# Designing a nanobody against ribosomal protein uL29

The target was large ribosomal subunit protein uL29 from Candidatus Doudnabacteria.

Target sequence: MATEFYQSVELRTKTPEQLQRILSERQEKYRHLRFKVSSREVKNHRELRYMRREIARIQTTLNQKRAGAQPAADATK

Starting nanobody, numbered sequentially along the chain: QVQLVESGGGLVQVGGSLRLSCVVSGSTSSINTRGWYRQAPGKRREMVADIDSKGRADYAGSVKGRFTISRDNAKKTSYLQMNNVKPEDTGVYYCRLTDFLIYWGQGTQVTVSS

Every structure and binding change described here was computed rather than measured.

## N32K + R56D

We began with N32K in CDR1 and R56D in CDR2, and this mutant came out behind the starting design in the prediction. N32 had only grazed the target's E25, and R56 its R21. Both substitutions offered an opposite charge, which looked attractive on paper, but the mutant could not be placed reliably on the target. We could not tell which change was responsible.

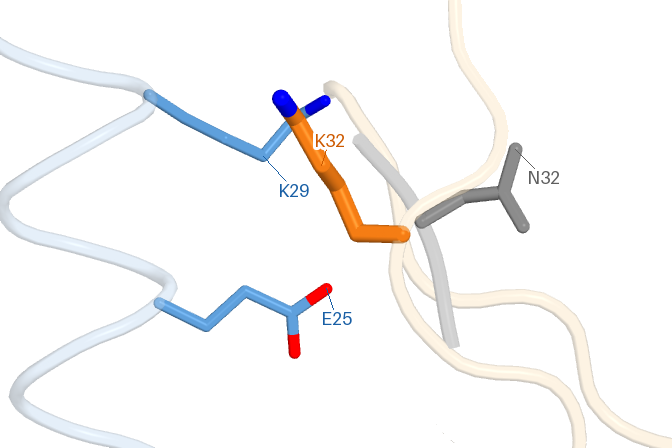
N32K near target E25 and K29, overlaid on the earlier pose, with the old side chain gray, the new one orange and target residues blue. Each close-up shows one of several predicted models, with close polar atoms joined by dashes; the text goes by what most predictions agree on, which may be fewer bonds.

## I102V

I102V, in CDR3, was predicted to be deleterious. The isoleucine had rested against target E4, F5 and Y6, while its backbone hydrogen-bonded to that of E4. Valine is just one carbon smaller, yet it left the binding arrangement uncertain. Perhaps that extra bulk helped seat CDR3 against the target's N-terminal loop.

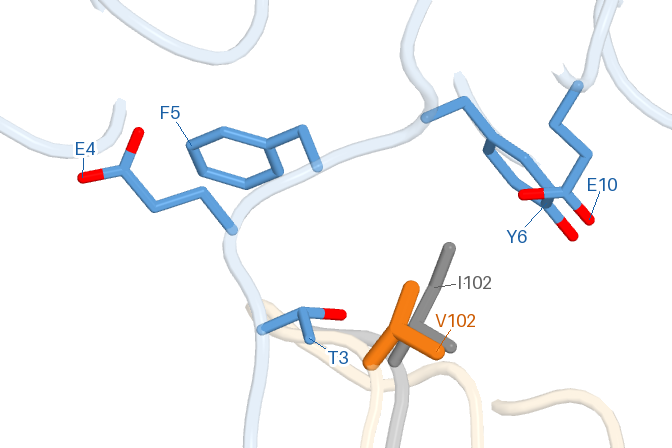
I102V with target residues T3, E4, F5, Y6 and E10.

## F100L

With F100L, also in CDR3, predicted binding was improved. The phenylalanine had touched target F5, L33, E47 and M51. Leucine kept the contacts with E47 and M51, along with a backbone hydrogen bond to target R26. So a shorter reach did better, possibly because a flexible aliphatic group fitted more comfortably than a rigid ring. This became the best design so far.

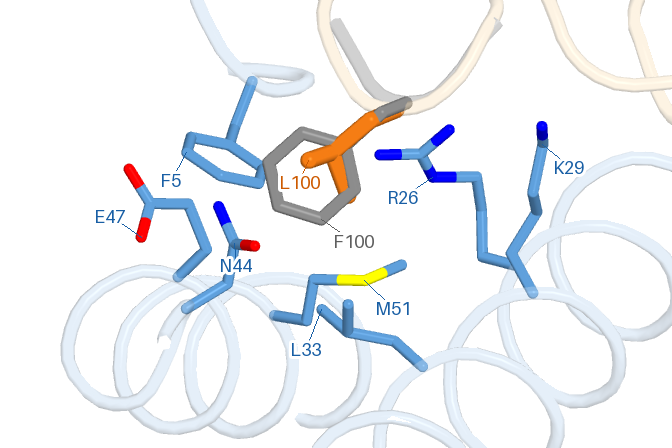
F100L among target residues including F5, R26, L33, E47 and M51.

## I31N

Next came I31N in CDR1, which left predicted binding essentially unchanged. Isoleucine had lain along target E25, E28, K29 and H32. Asparagine exchanged that packing for a hydrogen bond to E28 and preserved the backbone bond to K29. The trade apparently broke even, and I31 stayed.

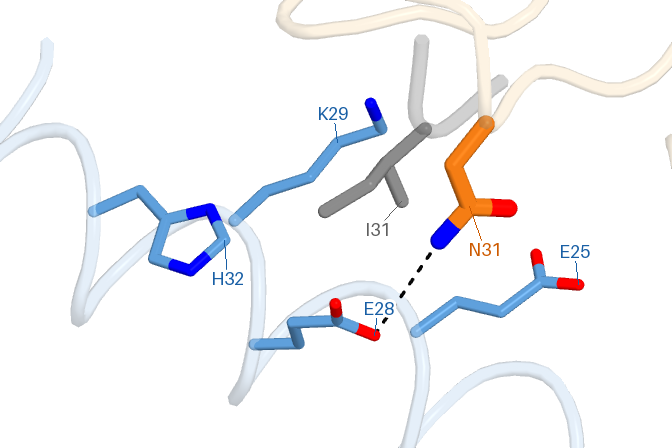
I31N beside target E25, E28, K29 and H32.

## S29N + L101E

Computed binding went down sharply with S29N + L101E. In CDR1, S29 had hydrogen-bonded to target K29, and in CDR3, L101 had covered target T3, E4 and F5. No dependable structure of the complex emerged. A glutamate near E4 might have been repelled, but the asparagine could also have contributed.

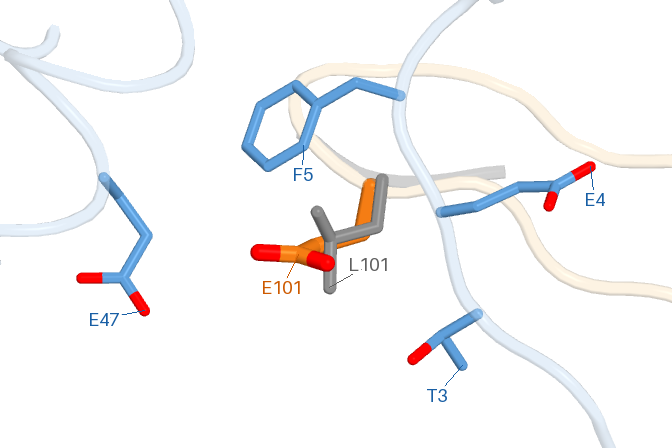
L101E, overlaid on the earlier pose, near target T3, E4, F5 and E47.

## S29V

The S29V mutant fell behind the best design so far in the prediction. Valine has no hydroxyl, and the serine's hydrogen bond to target K29 gave way to a glancing contact. The binder's S53 gained hydrogen bonds to target E25, but these apparently did not compensate.

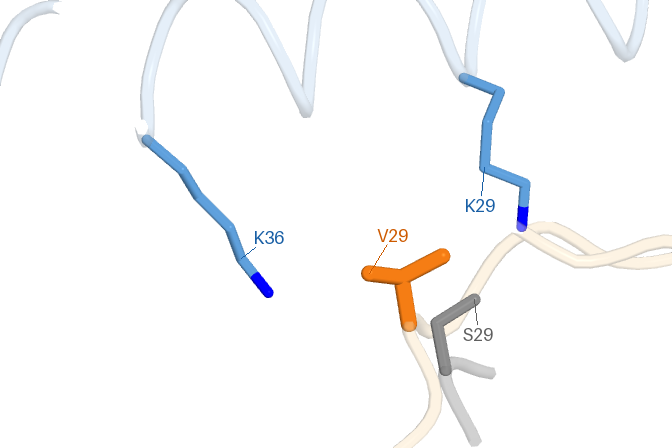
S29V with target K29 and K36.

## T98Q

T98Q, in CDR3, reduced predicted binding. The compact threonine had sat against the ring of target Y6, whereas the glutamine mutant could not be positioned with confidence. A longer, more polar side chain may have been hard to accommodate there.

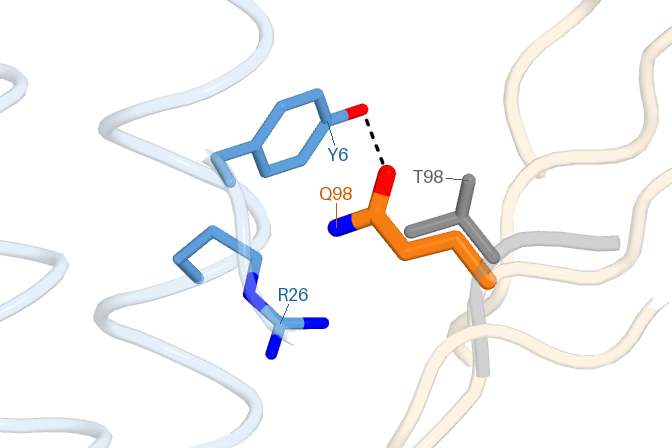
T98Q near target Y6 and R26.

## T98V

At the same position, T98V was predicted to be beneficial. Valine retained the contact with target Y6, although the binder's D58 lost a hydrogen bond to target Q18. Valine has nearly the shape of threonine, with a methyl in place of the hydroxyl. Taken with the glutamine result, this suggested a preference for something small and nonpolar beside the ring. V98 was carried forward.

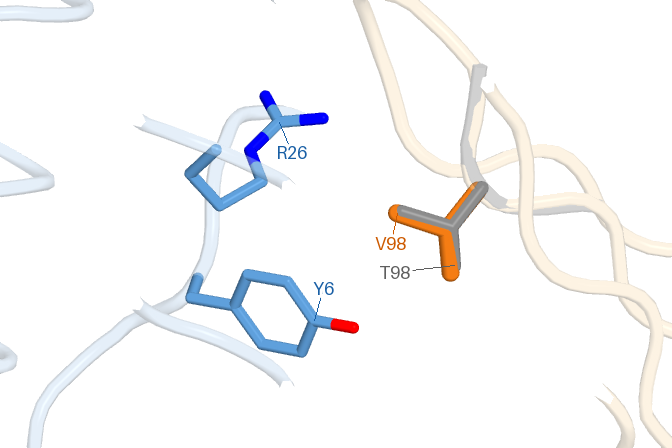
T98V near target Y6 and R26.

## I31P

Back in CDR1, computed binding went up with I31P. Proline gave up isoleucine's contact with target H32, but still lay against E25, E28 and K29 and kept the backbone bond to K29. New backbone hydrogen bonds also appeared, from binder S29, S30 and S53 to target K29, H32 and E25, respectively. Proline restricts the backbone, so it may have held the loop in a shape suited to this helix. It joined the best design so far.

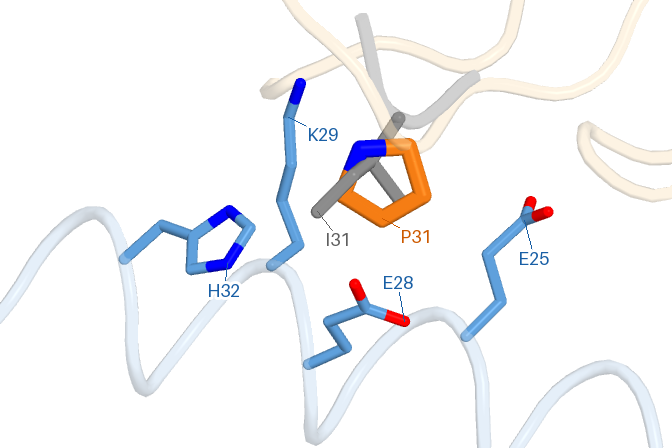
I31P beside target E25, E28, K29 and H32.

## S53T

S53T, in CDR2, came out behind in the prediction. Serine had hydrogen-bonded to target E25 through both backbone and side chain, while threonine merely brushed it. The added methyl may have spoiled that geometry. A close approach between the like charges of binder D52 and target E25 also disappeared, but S53 remained the preferred residue.

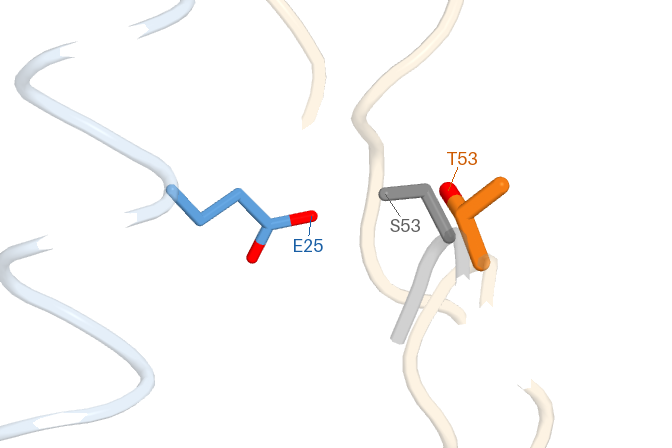
S53T next to target E25.

## T33D

T33D, in CDR1, was predicted to be strongly deleterious. Threonine had donated a hydrogen bond to target E25. Aspartate would ordinarily be unable to do that, and would bring its own negative charge close to the glutamate. That was a plausible explanation, although the modelled complex was too uncertain to confirm it.

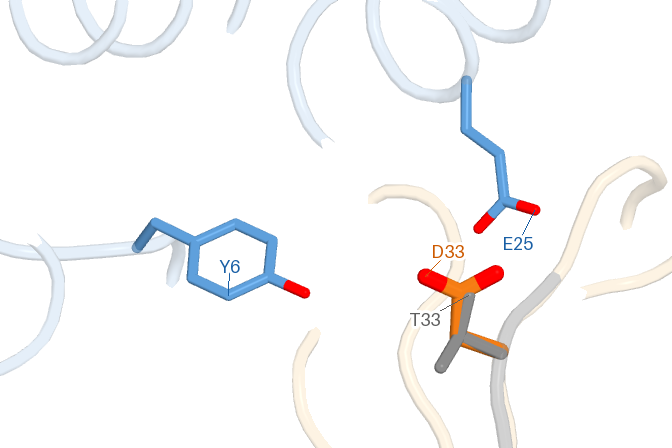
T33D, overlaid on the earlier pose, near target Y6 and E25.

## P31L

Predicted binding was reduced by P31L. Leucine touched the same target residues as proline, E25, E28 and K29, and binder L100 even gained contact with target L33. But the backbone bonds from binder S29, S30 and S53 that had arrived with proline were lost. This supported the idea that loop shape mattered more here than hydrophobic bulk, and P31 was retained.

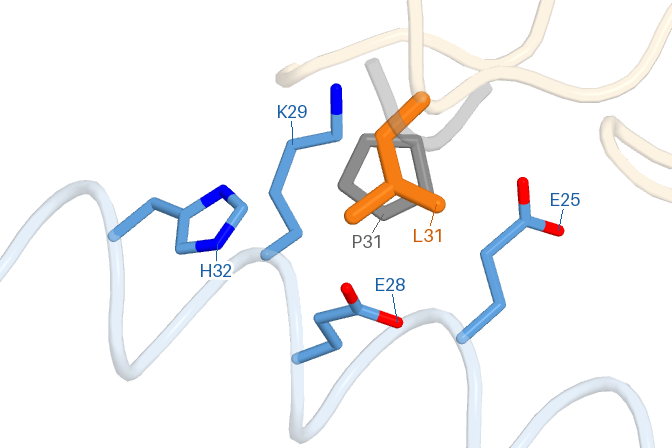
P31L beside target E25, E28, K29 and H32.

## Y103H

Y103H, at the end of CDR3, was predicted to be neutral. Tyrosine by then made only slight contact with target T3, and histidine skimmed A2 and T3. Neither ring seemed to contribute much, and tyrosine stayed.

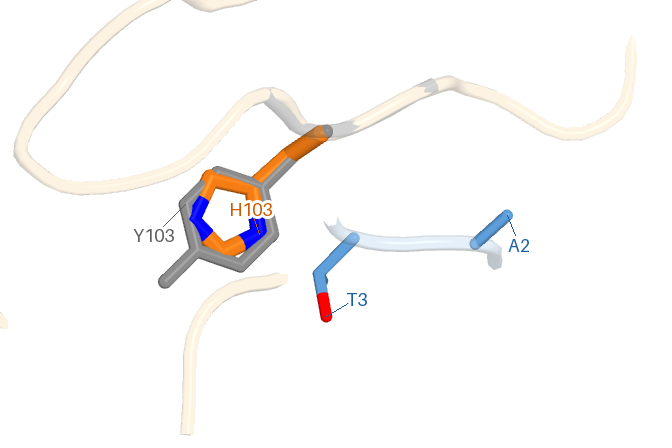
Y103H near target A2 and T3.

## Y103W

The larger ring of Y103W also finished about level in the prediction. Tryptophan settled against target A2, and binder L100 picked up target L33. These added contacts brought no clear advantage, suggesting a tolerant position at the edge of the interface. Again we kept Y103.

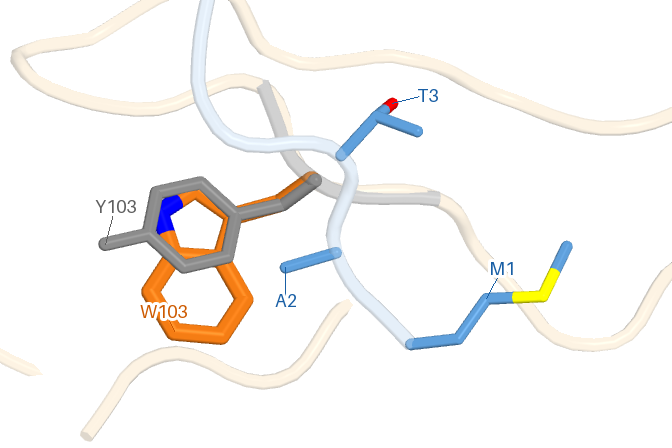
Y103W near target M1, A2 and T3.

## R56N + L101Q

The pair R56N + L101Q came out ahead in the prediction. In CDR2, R56 had placed its positive charge close to target R21, and asparagine kept the contact without that repulsion. In CDR3, L101 had been touching target F5, and glutamine reached both E4 and F5 without adding a charge. Binder L100 gained target L33, while hydrogen bonds from binder S30 to H32 and from S53 to E25 were lost.

Relieving the repulsion was a reasonable explanation, but neither substitution was tested alone, so neither could claim the credit. Both were carried forward.

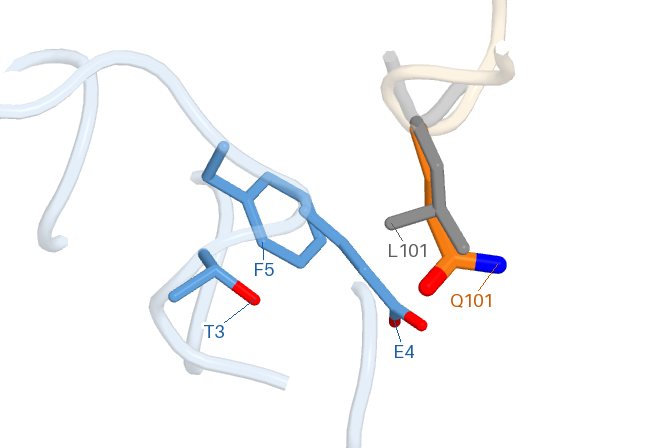
L101Q with target T3, E4 and F5.

## S30I

S30I, in CDR1, made no appreciable difference to computed binding. Serine had only marginal contact with target K29 and H32, and the same was true of isoleucine. The extra hydrophobic surface apparently found little to cover, so S30 remained.

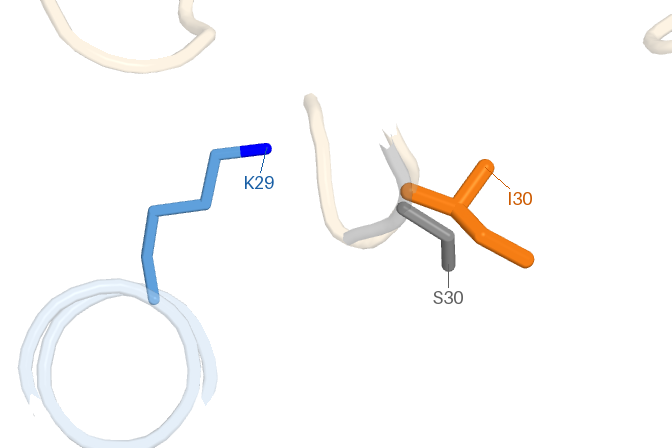
S30I near target K29.

## The final design

The best design overall carried I31P, R56N, T98V, F100L and L101Q. Its predicted binding was greatly improved over the start, and its interface was modelled with confidence.

Final sequence: QVQLVESGGGLVQVGGSLRLSCVVSGSTSSPNTRGWYRQAPGKRREMVADIDSKGNADYAGSVKGRFTISRDNAKKTSYLQMNNVKPEDTGVYYCRLVDLQIYWGQGTQVTVSS

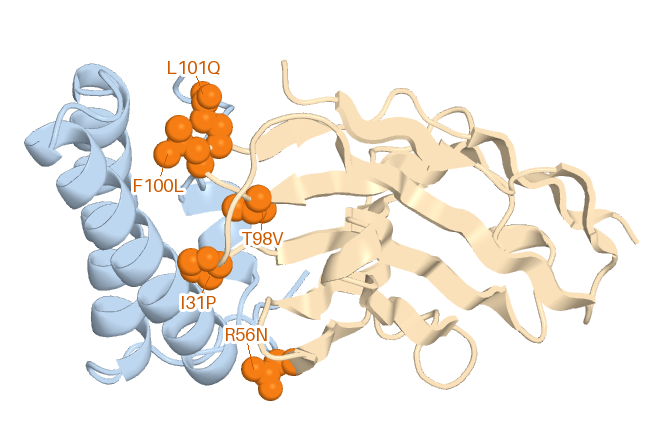
The final complex, with the target pale blue, the binder pale orange and the side chains that differ from the start as orange spheres.

## What the predictions favored

In CDR3, the predictions favored carefully sized aliphatic side chains: valine at 98 against target Y6 and R26, leucine at 100 against L33, E47 and M51, and isoleucine at 102 against E4 and F5. Along the target helix bearing E25 and K29, they favored proline at binder position 31 and small hydroxyl side chains at 29 and 33. Serine also beat threonine at 53, though its bonds to E25 were absent from the final model. Uncharged amides at 56 and 101 were favored as a pair.

Salt bridges completed the modelled interface, linking binder D50 to target K14, D58 to R21, R96 to E10 and D99 to K29, while framework Y37 hydrogen-bonded to E10. Those binder positions were never varied, so their importance remained untested.

The predictions argued against an acid at 33, and more tentatively at 101, both near target glutamates. They also disfavored lengthening 98 to glutamine, trimming 102 to valine, or replacing the proline at 31 with leucine. Extra bulk at 30 or 103 offered no predicted gain.